Engineer: The surface our nanobody covers is a helical stretch and the neighboring strand and loops of an antibiotic biosynthesis monooxygenase from Alphaproteobacteria.

The target sequence is: MTGITDHPGVVLVNPFTIFDGKEDAFLALWDQTEPLFREHPGYGRARLLRAIPGQVANQKAPFTHVNIAEWRSAADYEEALRHPDLRKIGGQYLKISTFNPALYEVIRDIAADRD

The starting nanobody, numbered sequentially rather than by an antibody scheme, is: QVQLQESGGGLVQAGGSLRLSCAASGSTSSLNRMGWYRQAPGKQRELVAVISIIFTYYADSVKGRFTISRDNAKNTVYLQMDSLRPEDTAVYYCNAQNNSPPFKEYWGQGTQVTVSS

This is the structural model for those sequences.
Amino acid sequence: MTGITDHPGVVLVNPFTIFDGKEDAFLALWDQTEPLFREHPGYGRARLLRAIPGQVANQKAPFTHVNIAEWRSAADYEEALRHPDLRKIGGQYLKISTFNPALYEVIRDIAADRD
Amino acid sequence: QVQLQESGGGLVQAGGSLRLSCAASGSTSSLNRMGWYRQAPGKQRELVAVISIIFTYYADSVKGRFTISRDNAKNTVYLQMDSLRPEDTAVYYCNAQNNSPPFKEYWGQGTQVTVSS
């Protein structure tokens, strides 16, 4: 892709702290729940990030994982949260992690120049 | 800072009910997770139920008997405990976590629940 792409209306940023020994359970749960969000037409790209070991320059990652997901609007995200299957299984995140989701708007959208 | 105040514990016969309350005060606008843990004598503290803005969770041992709910206007979380059993006897602790730095976890002092057979 070489052009400027449209940016989402909002971006969900959801940092997680996974409890000791629970990463495999977390990834399995994420793999079950992400497709439920993806069913919503307002869902865009998502990236699940893991903190790298050996942060640079004495920086510390305060979270073990971060989910970043693009949404067309805050209302679409709220509607997706009401998915009945998500309501059945999403509570399991509370057993294995803490998390702090919030929505952000894109106020700068810069791409690298490429040949 | 956040302070948590539990109430509603006591002595009850097996099969009975209690309702625990936990009122949060202080800088409560950022609390996104509140819940209940319990600790029986000689055992580790265990998660009973937790509620966030979007999800709830119950330990298998209480599912179907206990109900967690939250009144955001009062900054209060409740644990309705029905069909109580002697093995529910424990100190019940309120717990809360905020969603803004410094990402702190808060604990109440605990309230005793004793279920007699």

Analyst: Every structure and outcome here is computed, with no experiment behind it. Initially, the binder's CDR2 loop lies against the helical stretch, CDR1 hydrogen-bonds to the backbone along and beside the strand, and CDR3 sits near target Asn100. Each round is compared with the baseline, the best design so far.

Engineer: Binder Tyr57 rests on target Gly91, Leu94 and Lys95. Would Y57A hurt the binder's grip?

Analyst: No, predicted binding holds steady, and the baseline stays. Alanine still reaches target Leu94 and Lys95, and the backbone of binder Tyr58 gains a hydrogen bond to that lysine. The ring seems dispensable.

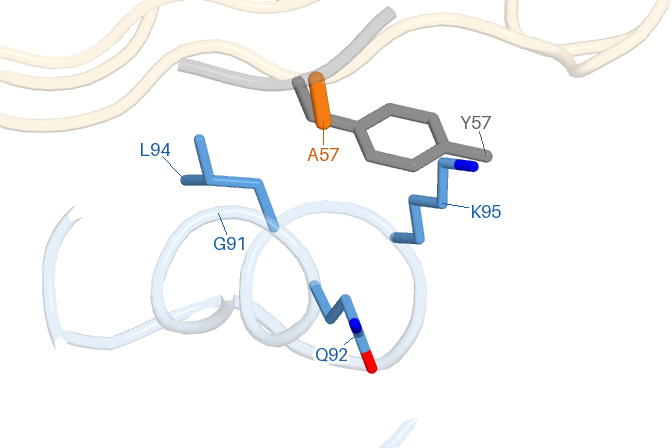
Y57A beside target Gly91, Leu94 and Lys95, with the old side chain gray, the new one orange and target residues blue. These views use one predicted model apiece and draw its polar contacts as dashes; some don't hold up in repeat predictions, and the text doesn't count them.

Engineer: Binder Ile54 touches target Leu81. Does I54W gain or lose affinity?

Analyst: It loses predicted affinity, so isoleucine stays. Tryptophan adds contacts with target Leu86 and Gly90, but the binder shifts, and its Asn32 and Arg33 lose hydrogen bonds. Accommodating the large ring probably pulls CDR1 out of place.

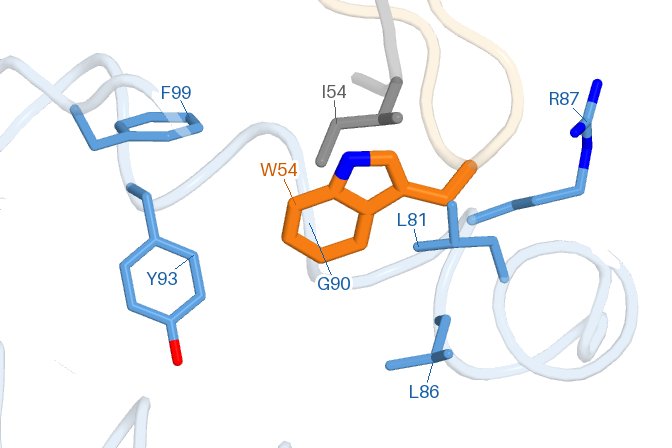
I54W near target Leu81, Leu86 and Gly90.

Engineer: Binder Pro101, in CDR3, has no stable target contact. Tell me whether P101R affects binding.

Analyst: It seems to: predicted binding improves greatly, making this the baseline. Arginine lies against target Lys60 and Pro62, hydrogen-bonds to the Ala61 backbone, and pairs backbone to backbone with Pro62. Both its reach and its backbone NH, which proline lacks, may help it engage this target loop.

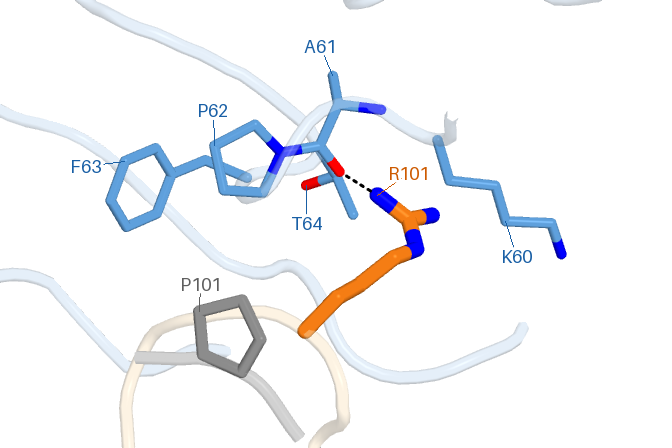
P101R near target Lys60, Ala61 and Pro62, with the old binder laid onto the new pose.

Engineer: Binder Arg33 contacts target Phe19, Leu94 and Thr98 and hydrogen-bonds to the Leu94 backbone. Is binding gained or reduced with R33S?

Analyst: Sharply reduced in the prediction, so it is dropped. No reliable bound arrangement emerges. Serine is probably too short to span the gap to that backbone.

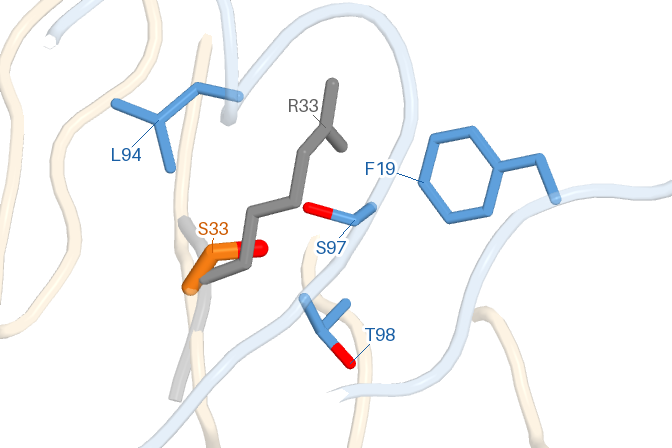
R33S laid onto the earlier pose, near target Phe19, Leu94 and Thr98.

Engineer: Binder Phe103 now sits against target Thr17 and Thr64. Does the F103L variant hold on as well as before?

Analyst: Yes, it is predicted to hold on better, and it becomes the baseline. Leucine touches target Thr17 and Phe19, while the backbones of binder Asn98 and Asn99 gain hydrogen bonds to target Thr98. The smaller side chain may let CDR3 settle closer to the strands.

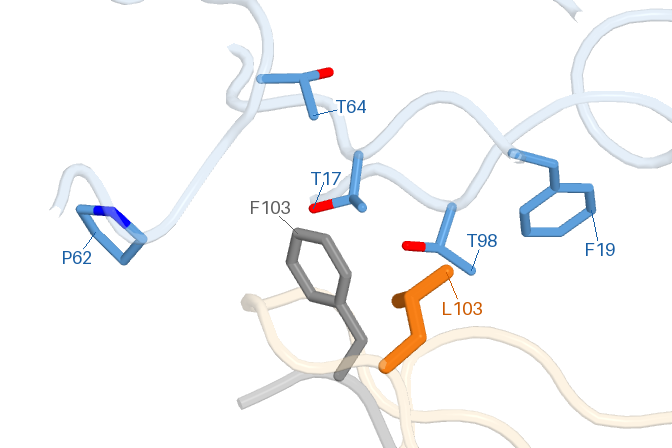
F103L among target Thr17, Phe19, Thr64 and Thr98.

Engineer: Binder Thr56 only grazes target Gly91 and Leu94. Would swapping the baseline for T56S improve our hit?

Analyst: No, it is a lateral change in predicted binding, and threonine stays. Serine skims the same residues, so the missing methyl group apparently matters little.

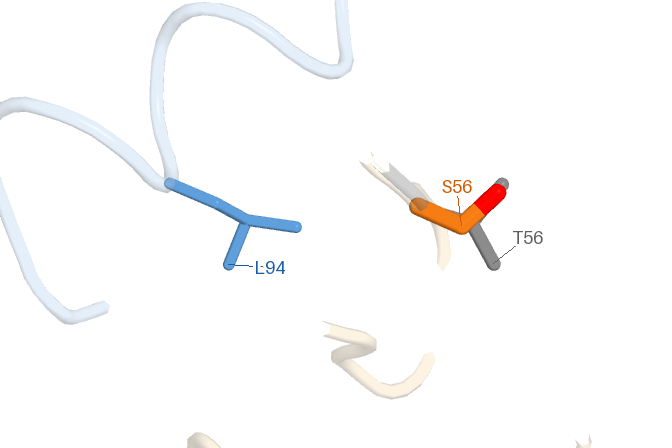
T56S beside target Leu94.

Engineer: Binder Asn32 touches target Asn100, and binder Tyr57 lies on the helix. Binder Arg101 contacts target Thr17 and Thr64 and bonds to the backbone from Ala61 to Phe63. Would N32R/Y57D/R101P hurt the grip?

Analyst: Yes, predicted binding weakens greatly, and the baseline stands. Binder Arg32 hardly reaches target Asn100, and binder Asp57 forms a salt bridge with target Lys95. Proline touches target Pro62 and Phe63 without the hydrogen bonds. Undoing the earlier gain at 101 is the likely cause, though this round doesn't isolate it.

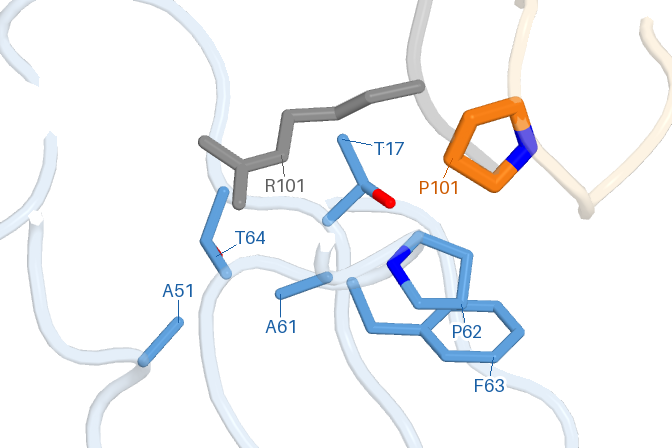
R101P near target Ala61, Pro62 and Phe63.

Engineer: Binder Ile51 brushes target Leu94, and binder Ile54 meets target Leu81, Arg87, Phe99 and Pro101. Binder Phe55 nestles among target Leu86, Arg87, Gly90, Gly91, Tyr93 and Phe99. Does I51L/I54W/F55Y gain or lose affinity?

Analyst: It loses a great deal of predicted affinity and is set aside, with no trustworthy placement on the target. Tryptophan was already unfavorable alone, and tyrosine's hydroxyl may add crowding, but the contributions can't be separated.

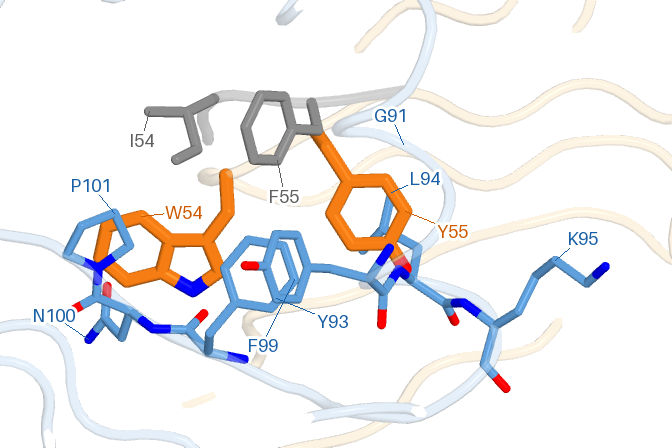
F55Y and I54W laid onto the earlier pose, near target Gly91, Tyr93, Leu94 and Phe99.

Engineer: Binder Arg33 bonds to the target's Leu94 backbone and, like binder Gln97, touches target Phe19 and Thr98. Binder Ser52 meets target Leu94 and Phe99. Does R33Q/S52N/Q97K affect binding?

Analyst: It seems to: modelled binding improves, and all three enter the baseline. Glutamine keeps the backbone bond, while asparagine and lysine keep their predecessors' partners. Binder Asn32 and Asn99 gain hydrogen bonds to the backbones of target Phe99 and Thr17, respectively. No single mutation earns the credit, but glutamine apparently has the reach that serine lacked at 33.

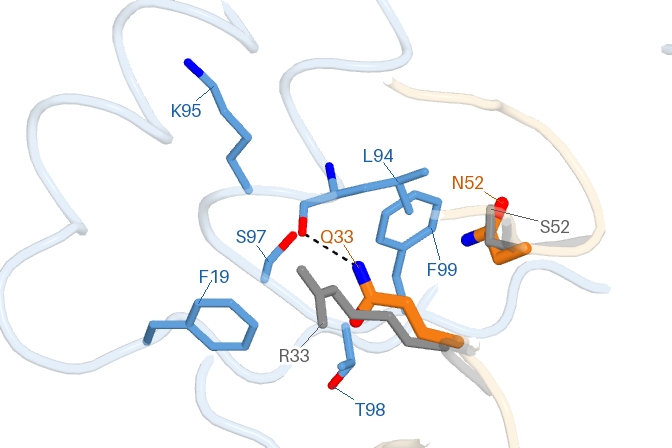
R33Q and S52N near target Phe19, Leu94, Thr98 and Phe99.

Engineer: Binder Phe55 now contacts target Leu86, Arg87, Gly90, Gly91, Leu94 and Phe99. Is binding gained or reduced with F55N?

Analyst: Reduced, by prediction, so phenylalanine stays. Asparagine retains only target Gly90 and Leu94, and binder Ile54 loses its hold on target Leu81 and Arg87. The glycines leave a shallow hollow on the helix, which a small polar group probably fills poorly.

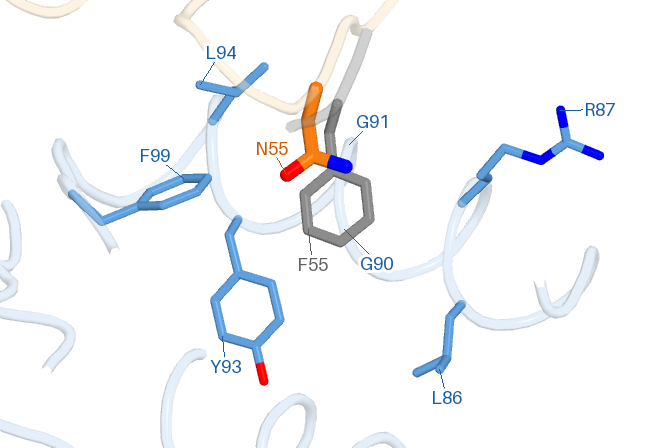
F55N facing target Leu86, Gly90, Gly91, Leu94 and Phe99.

Engineer: Binder Asn32 hydrogen-bonds to target Asn100 and the Phe99 backbone. Does N32R alone hold on as well?

Analyst: Yes, just as well in the prediction, leaving the baseline unchanged. Arginine gives up the backbone bond but both leans on and bonds to target Asn100, which looks like an even trade.

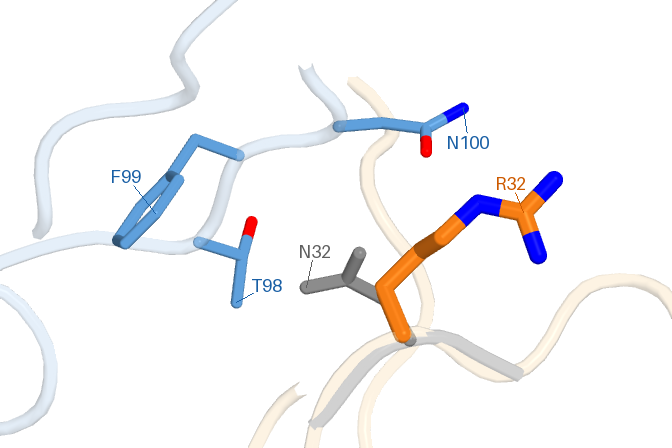
N32R beside target Thr98, Phe99 and Asn100.

Engineer: Binder Tyr57 covers target Gly91, Gln92, Leu94 and Lys95. Would switching to Y57D improve our hit?

Analyst: No, it is a predicted sideways move, and tyrosine stays. Aspartate keeps target Gly91 and Lys95, forming a salt bridge with the lysine. Surface salt bridges compete with water, so this one may only offset the lost packing.

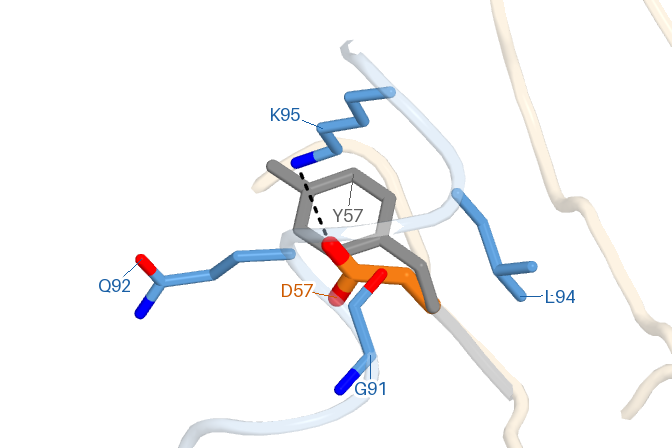
Y57D beside target Gly91, Gln92, Leu94 and Lys95.

Engineer: Binder Asn32 and Tyr57 have those same partners, while binder Lys104 has no lasting contact. Would N32R/Y57D/K104E hurt the grip?

Analyst: No, binding is expected to hold steady, and the baseline stays. Arginine touches target Asn100, aspartate pairs with target Lys95, and glutamate finds no steady partner. Tolerance of the first two together points further to R101P in the earlier setback, although the baseline has since changed.

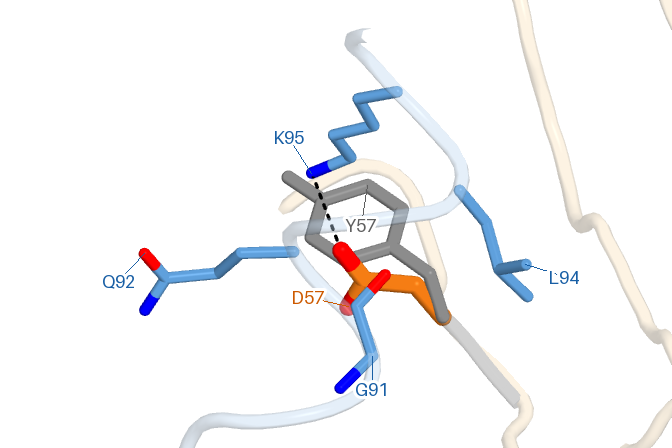
Y57D in the triple variant, near target Gly91 and Lys95.

Engineer: Binder Ile51 skims target Leu94, and the backbone of binder Ser100 bonds to target Thr17. Binder Arg101 lies along target Pro62, Phe63 and Thr64. Does I51T/S100G/R101K gain or lose affinity?

Analyst: Neither; computed affinity is about the same, and none is kept. All three preserve their contacts, including the backbone pairing with target Pro62. Backbone bonds can survive a change of side chain, and lysine seems long enough to stand in for arginine.

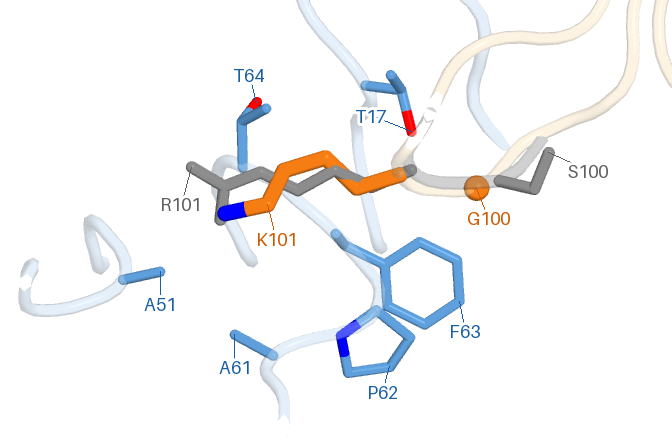
R101K and S100G near target Thr17, Pro62, Phe63 and Thr64.

Engineer: Binder Phe55 fills the hollow around target Gly90 and Gly91. Tell me whether F55L affects binding.

Analyst: It seems to: predicted binding weakens, so it is dropped. Leucine misses target Leu86 and Arg87, and binder Ile54 again loses target Leu81 and Arg87. Being hydrophobic appears insufficient here without the ring's breadth.

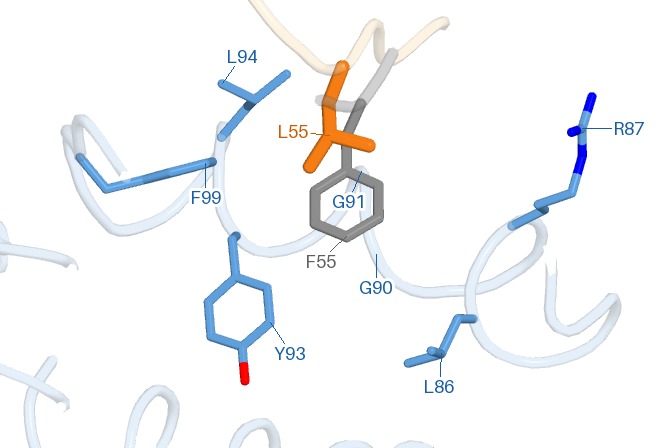
F55L facing target Leu86, Arg87, Gly90 and Gly91.

Engineer: Binder Asn32 bonds to target Phe99 and Asn100, binder Tyr57 covers the helix near target Lys95, and binder Arg101 pairs with target Pro62. Is binding gained or reduced with N32F/Y57N/R101G?

Analyst: Predicted binding is greatly reduced, with no dependable complex to explain why, and the baseline stands. Phenylalanine can't make asparagine's side-chain hydrogen bonds, and glycine removes packing and may loosen CDR3. Position 57 has tolerated other changes, making it the less likely cause.

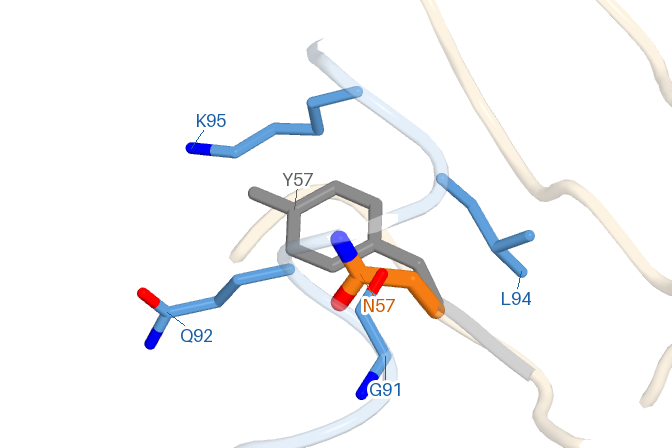
Y57N laid onto the earlier pose, near target Gly91, Gln92, Leu94 and Lys95.

Engineer: Which design comes out best?

Analyst: The one carrying R33Q/S52N/Q97K/P101R/F103L. Its interface is confidently modelled, and its predicted binding is far better than the starting design's.

Its sequence is: QVQLQESGGGLVQAGGSLRLSCAASGSTSSLNQMGWYRQAPGKQRELVAVINIIFTYYADSVKGRFTISRDNAKNTVYLQMDSLRPEDTAVYYCNAKNNSRPLKEYWGQGTQVTVSS

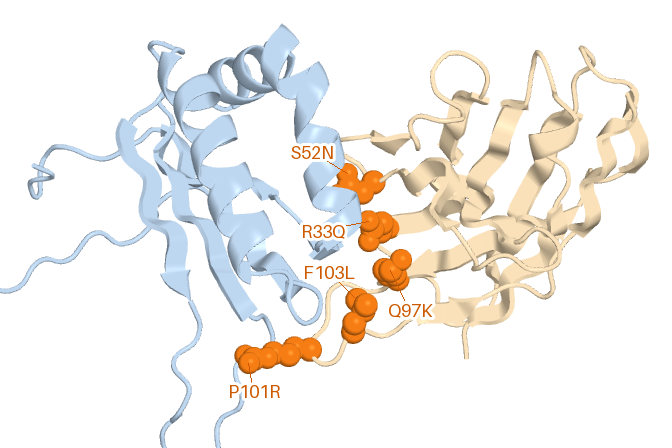
The final complex, with the target pale blue, the binder pale orange and side chains that differ from the start as orange spheres.

Engineer: What does this target want from a binder?

Analyst: Against the helical stretch, the predictions favor phenylalanine at binder position 55, with isoleucine beside it at 54. At 33, they favor a side chain long enough to hydrogen-bond to the target's Leu94 backbone, such as arginine or glutamine, the latter seen only alongside binder Asn52 and Lys97. In CDR3, they favor a long residue with a backbone NH at 101, arginine or probably lysine, against the target's Pro62 loop. Leucine is preferred to phenylalanine at 103, with binder Asn99 hydrogen-bonding to the strands nearby.

Binder positions 56 and 57 look forgiving, and 32 accepts arginine, but a salt bridge to target Lys95 brings no predicted gain. The predictions argue against tryptophan at 54, smaller side chains at 55, serine at 33 and, on evidence that includes combined mutations, proline or glycine at 101.